Q: What chemical problem does this site on the potassium binding protein Kbp pose?

A: Its helices and loops mix charged, polar and greasy groups. A binder has to cover exposed nonpolar surface while leaving nearby lysines, serines and an aspartate with partners or access to water. All structures and outcomes here are computed, not measured.

Q: The target sequence is: MTLEGIVNSLEIPVTDLSIQLDHDTVTVGGTVASQSDKEKIVLALGNVDGIAVVDDQLIAENQEPEASFYEVKSGDSLSKIAKAYYGDPMKYPVIFEANKPMLKDPNKIYPGQQLRIPKI

The starting minibinder is: GIPAEKMTVEPLPNGYHVRLYVEDQADVDLFRDFLSELIDALPALPLAVGPSEEDGVESHSVDLDDSLLSPAERAELAAIIARMRAKAAAR

Here is the predicted structure of the unmutated complex.
């Protein structure tokens, strides 16, 4: 599947979508409705095998605080990550919902996955 | 009826299933503190959260897998569960 195909499969409207690959860096541009849409595109590209860096040039029409991106390590759980980022392990559903449909079960995450951690 | 205990602890072959029935925010805070204590004291403990129930009865649950814990860690897990159960019963 091409990089453009991966972005298109998210079914997120992007005006003037551009994608350029240079070695292991993907540069993505265009306009999306929201910061969360922008971050979902970056997440999808960042989880592609062989991509080390996503150079995010997308513009979000609705500005929101930027989410953090976290790489899952051995022994992690969403509850542990939620405690680390939010001080509250019971906020794991915020992380789970932010990473659908890649995550299907809040108890099943695997080392090497990139997760979007929204600011709340 | 009202449940006989606010907190239940079901032994499993490889650990425990712990459930807290929720009446108010203080119950939510209690479960949050329980999970936080588990994570801080037993960072290698696998835990799997259950969904909240919605039909006039709210609860939170967690499965705790002690199969790879040392005997000292298993004893600490049991002590944390016992303290949580005592706090829930005092409410």
């Amino acid at each position: 599947m091409t990089l453009e195909g991966i972005v298109n499969s998210l079914e997120i409207p992007v005006t003037d979508l551009s994608i350029q690959l240079d070695h292991d860096t993907v540069t993505v541009g265009g306009t999306v409705a929201s910061q969360s849409d922008k971050e979902k595109i970056v997440l999808a590209l960042g989880n592609v095998d062989g991509i080390a860096v996503v150079d995010d040039q997308l513009i979000a029409e609705n500005q929101e605080p930027e989410a953090s991106f976290y790489e899952v390590k051995s022994g992690d759980s969403l509850s542990k990550i939620a405690k680390a980022y939010y001080g509250d392990p019971m906020k794991y559903p915020v992380i789970f919902e932010a990473n659908k449909p890649m995550l299907k079960d809040p108890n099943k995450i695997y080392p090497g996955q990139q997760l979007r951690i929204p600011k709340i | 009826g009202i449940p006989a205990e606010k907190m239940t602890v079901e032994p499993l072959p490889n650990g425990y299933h712990v459930r807290l029935y929720v009446e108010d925010q203080a119950d939510v805070d209690l479960f949050r503190d329980f999970l936080s204590e588990l994570i801080d004291a037993l960072p290698a403990l696998p835990l799997a959260v259950g969904p909240s129930e919605e039909d006039g009865v709210e609860s939170h649950s967690v499965d705790l897998d002690d199969s790879l814990l040392s005997p000292a860690e298993r004893a600490e897990l049991a002590a944390i569960i016992a303290r949580m159960r005592a706090k829930a019963a005092a409410r």

The first step changes the binder's first helix with R32S, L35W and S36N. What happens?

A: It ranks far worse than the start, which remains the template, the best design so far. Binder R32, L35 and S36 originally lie against target D88 and M90, P89, and K83, respectively. The variant has no reliable pose, so the cause is unclear.

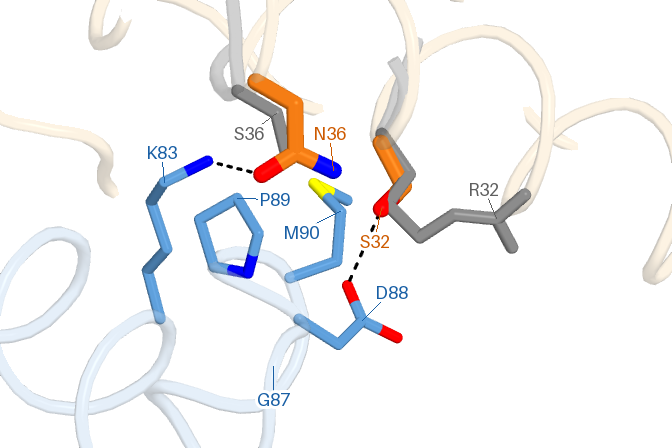
R32S and S36N near target K83, D88, P89 and M90, with old side chains gray, new ones orange and target residues blue. Only one of the repeated predictions is pictured each time, with dashes for its possible hydrogen bonds; a bond that most other predictions lack is treated as absent in the text.

Q: And R32P, I39T and D40R?

A: These rank far lower, without a dependable pose. In the template, binder I39 touches target S79, K80, K83 and P89, and D40 forms a salt bridge with K83. Arginine could repel that lysine, and proline could disrupt the helix.

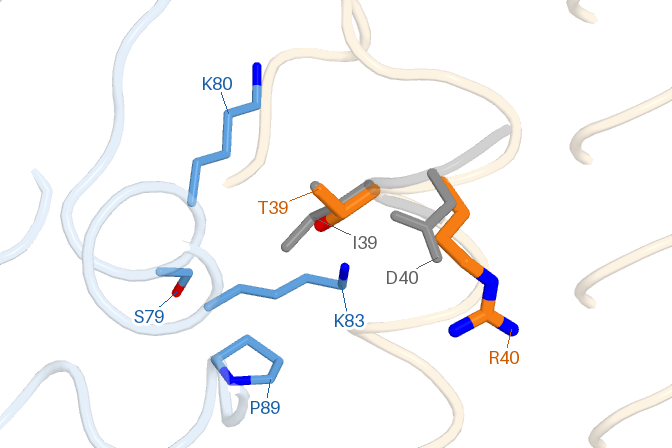
I39T and D40R, overlaid on the template's pose, near target S79, K80, K83 and P89.

Q: What about R32N, I39E and G50Y?

A: The variant underperforms badly in silico and cannot be placed with confidence. Binder G50 only grazes target Y92 in the template. Glutamate puts a charge where I39 offers nonpolar packing, which may be costly, though its effect is not isolated.

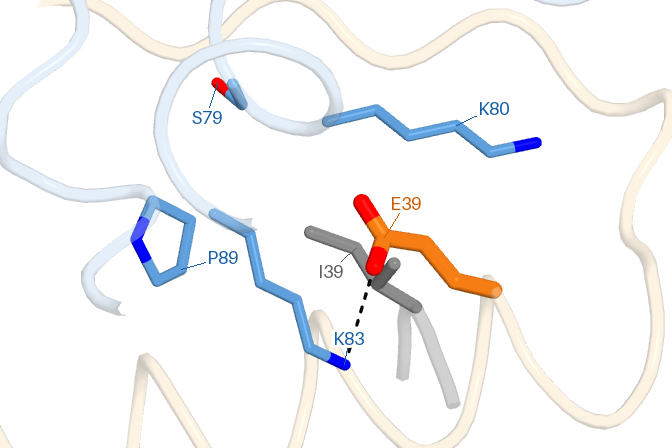
I39E near target S79, K80, K83 and P89.

Q: How do I39F, L47E and A48Q fare?

A: They rank better, and all enter the template. Binder F39 meets the same residues as isoleucine, perhaps covering P89 and the lysine stems more fully. On the third strand, E47 hydrogen-bonds to target S77, which leucine only brushed, while Q48 keeps the contact with N107. Binder L45 also gains a backbone hydrogen bond to target K80. The credit cannot be divided.

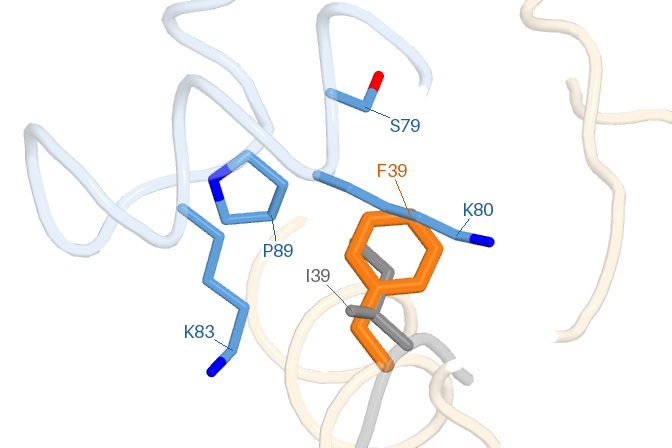
I39F beside target S79, K80, K83 and P89.

Q: What do P46Q and V49H do?

A: This pair outperforms the template in silico and is carried forward. Binder H49 keeps valine's packing on target Y92 and its backbone hydrogen bond to N107, while also touching and hydrogen-bonding to S79. A polar ring plausibly suits this spot between an aromatic and a hydroxyl. Q46 just skims target G75 and K80, where proline had no lasting contact.

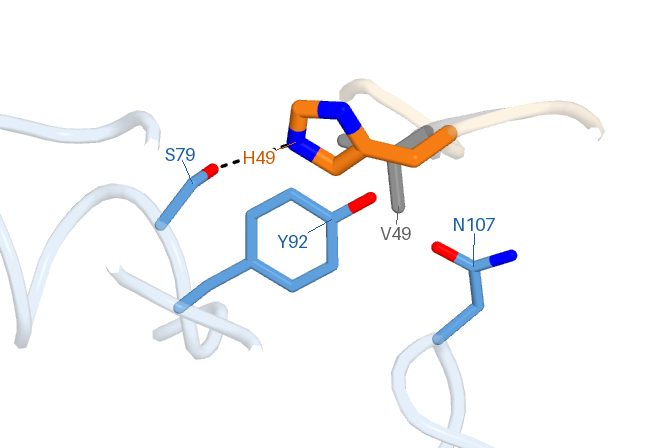
V49H beside target S79, Y92 and N107.

Q: Next, S36G, L45I, E47I and H49D?

A: The design ranks far lower, with no trustworthy pose. Binder E47 hydrogen-bonds to both target S77 and S79 in the current template, which isoleucine's side chain cannot do. Aspartate lacks H49's ring for meeting Y92, and glycine may loosen the helix beside K83.

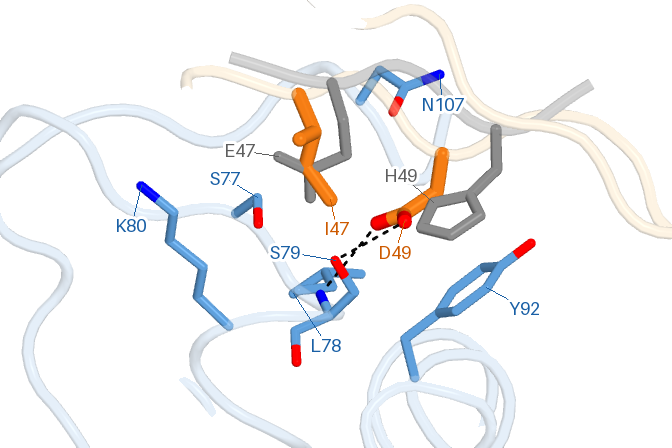
H49D and E47I near target S77, S79, K80, Y92 and N107.

Q: How about R32N, Q48S and H49T?

A: They rank far worse, and the placement is uncertain. Each shortens a binder side chain, so contacts with target D88 and M90, N107, and S79 may slip out of reach.

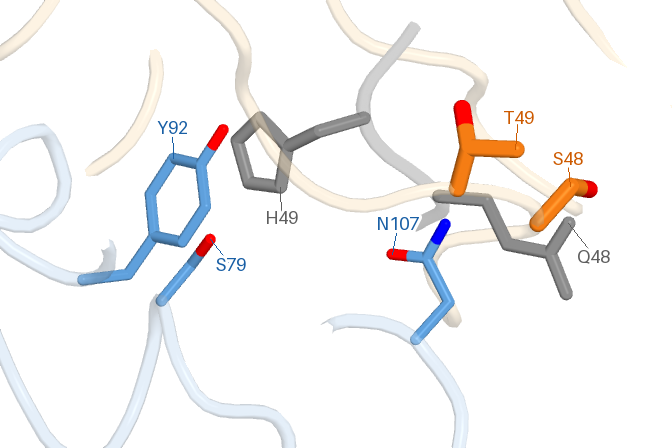
H49T and Q48S near target S79, Y92 and N107.

Q: And R32L, P43N, Q48Y and H49L?

A: In silico, these underperform by a wide margin and yield no convincing complex. Leucine cannot reproduce H49's hydrogen bond to target S79. Losing binder P43 might also relax the loop whose backbone bonds to target K80.

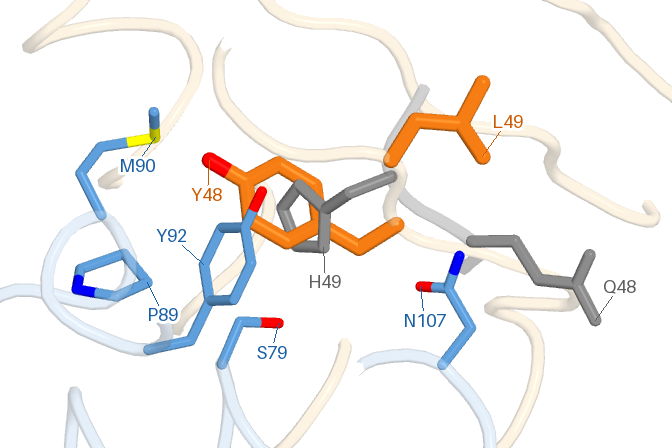
H49L and Q48Y, overlaid on the template's pose, near target S79, Y92 and N107.

Q: What comes of R32H with H49Y?

A: A far lower rank, again without a secure pose. Tyrosine may be too long for the space by target S79 and Y92, or histidine may poorly replace the arginine beside D88.

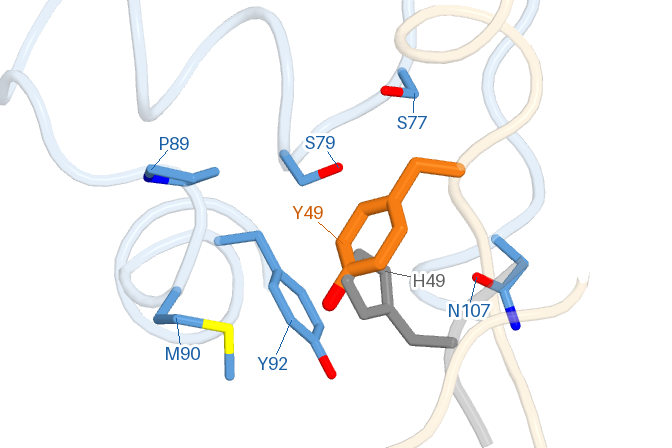
H49Y, overlaid on the template's pose, near target S79, Y92 and N107.

Q: What about A4R, H49I and H60L?

A: The variant ranks worse and is set aside. Binder I49 retains the Y92 packing and N107 backbone bond but loses both interactions with target S79, a plausible cause. L60 touches target M90 as histidine does, R32 gains contact with P89, and position 4 stays off the interface.

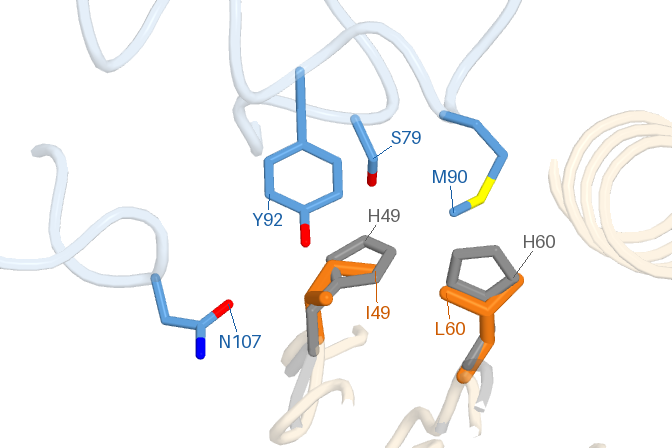
H49I and H60L near target S79, M90, Y92 and N107.

Q: How do L35I, D40Y and E47K compare?

A: They rank much lower, with no credible pose. Tyrosine cannot form binder D40's salt bridge to target K83, and lysine cannot accept the serines' hydrogen bonds as E47 can. Isoleucine may also fit differently against P89.

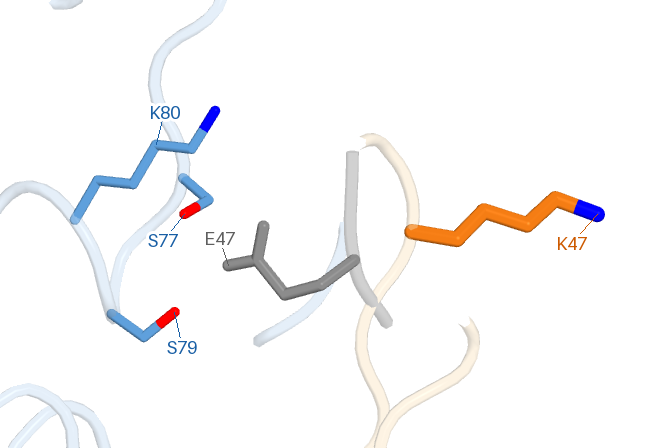
E47K, overlaid on the template's pose, near target S77, S79 and K80.

Q: And V28T, F31M, E58R and A82E?

A: Together they rank higher and become the template. Binder V28 had drifted from steady contact with target M90, and T28 touches it again. M31 takes over phenylalanine's packing there, its flexible chain perhaps fitting the target methionine well. Binder R32 loses M90 but keeps D88. Positions 58 and 82 make no stable target contact, though indirect contributions are possible.

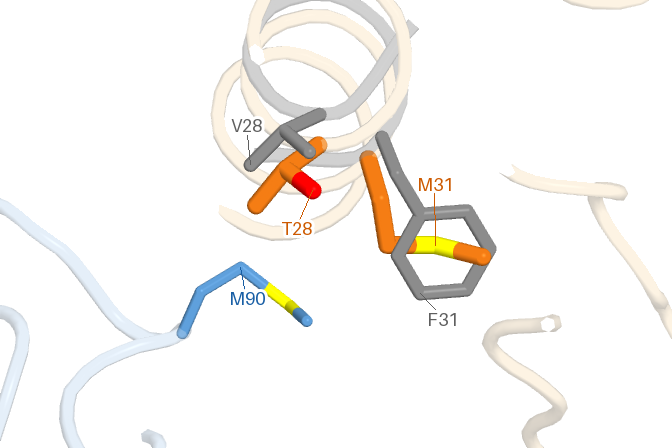
F31M and V28T beside target M90.

Q: What happens with S36L, D40E and P43N?

A: They underperform heavily in silico, leaving the pose unresolved. Leucine adds bulk beside target K83, glutamate keeps the charge but lengthens the salt-bridging side chain, and asparagine may loosen the loop at K80. Any could be responsible.

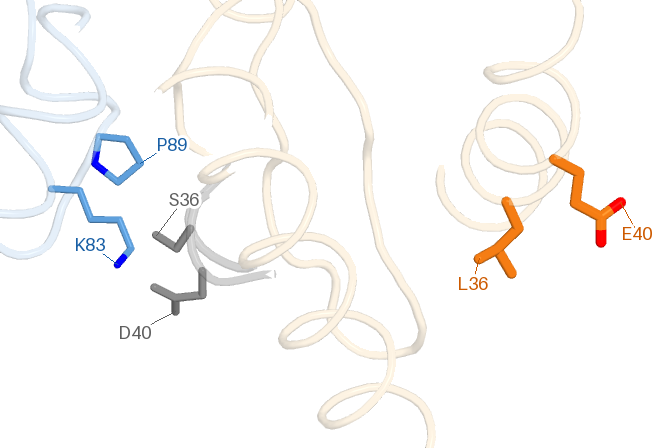
S36L and D40E, overlaid on the template's pose, near target K83 and P89.

Q: How does R32Q with F39L do?

A: It ranks far worse. Binder Q32 still touches target D88, though without a complementary charge, and the smaller L39 loses P89. At target S79, binder E47 trades its hydrogen bond for simple contact and H49 loses its packing, suggesting a shift that spreads to the strand.

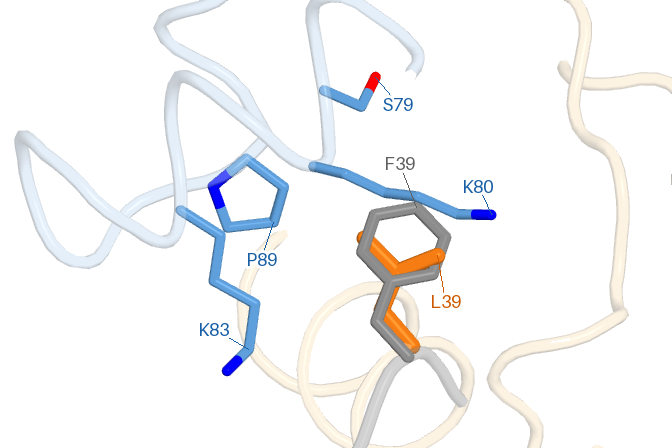
F39L beside target S79, K80, K83 and P89.

Q: And T28V with F39Y?

A: This ranks far below the template. Binder V28 still touches target M90. Y39 gains a hydrogen bond to S79 but loses P89, which R32 now touches, and binder P43 loses its backbone bond to K80. Accommodating the hydroxyl may displace the ring and neighbouring loop.

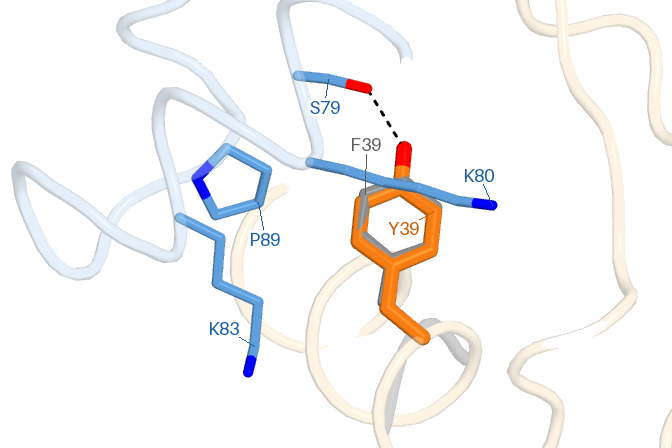
F39Y beside target S79, K80, K83 and P89.

Q: What about M31H and S36V?

A: They rank about level with the template, which stays. Binder H31 keeps the contact with target M90, V36 touches P89 as well as K83, and R32 regains M90. The added contacts bring no clear predicted gain.

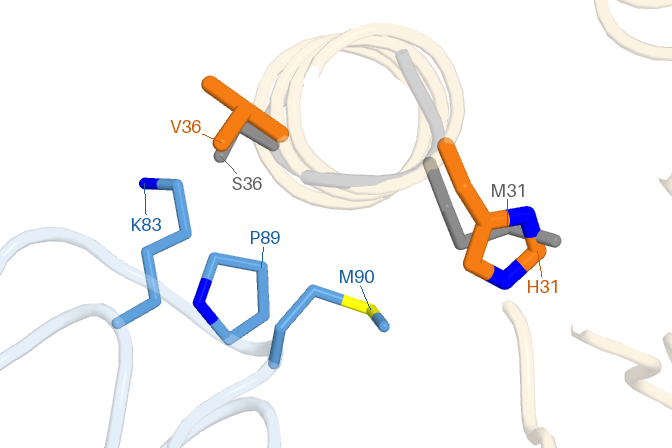
S36V and M31H near target K83, P89 and M90.

Q: Which design comes out best?

A: The one carrying V28T, F31M, I39F, P46Q, L47E, A48Q, V49H, E58R and A82E. It ranks far better than the start and has a confidently predicted interface.

Its sequence is: GIPAEKMTVEPLPNGYHVRLYVEDQADTDLMRDFLSELFDALPALQEQHGPSEEDGVRSHSVDLDDSLLSPAERAELAAIIERMRAKAAAR

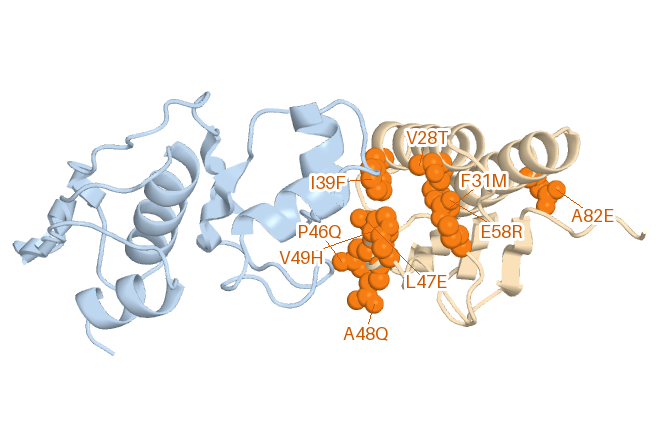
The final complex, with the target pale blue, the binder pale orange and side chains that differ from the start as orange spheres.

Q: What does this target want from a binder?

A: The predictions favor a helix covering the nonpolar patch, with a loop and strand supplying hydrogen bonds. On the helix, they favor phenylalanine at binder 39, spanning target S79, K80, K83 and P89, with L35 against P89, D40 paired with K83, and R32 beside D88. Target M90 is covered by binder T28, M31 and H60, with some latitude at 31.

Beyond the helix, they favor backbone bonds from binder 43 and 45 to target K80, glutamate at 47 for S77 and S79, Q48 against N107, and histidine at 49 joining S79, Y92 and N107.

Because changes come in groups, individual preferences remain inferences. The predictions disfavor variants that replace R32 or D40, remove the side-chain hydrogen bonds at 47 or 49, or give up position 39's contact with P89, even in exchange for a new hydrogen bond.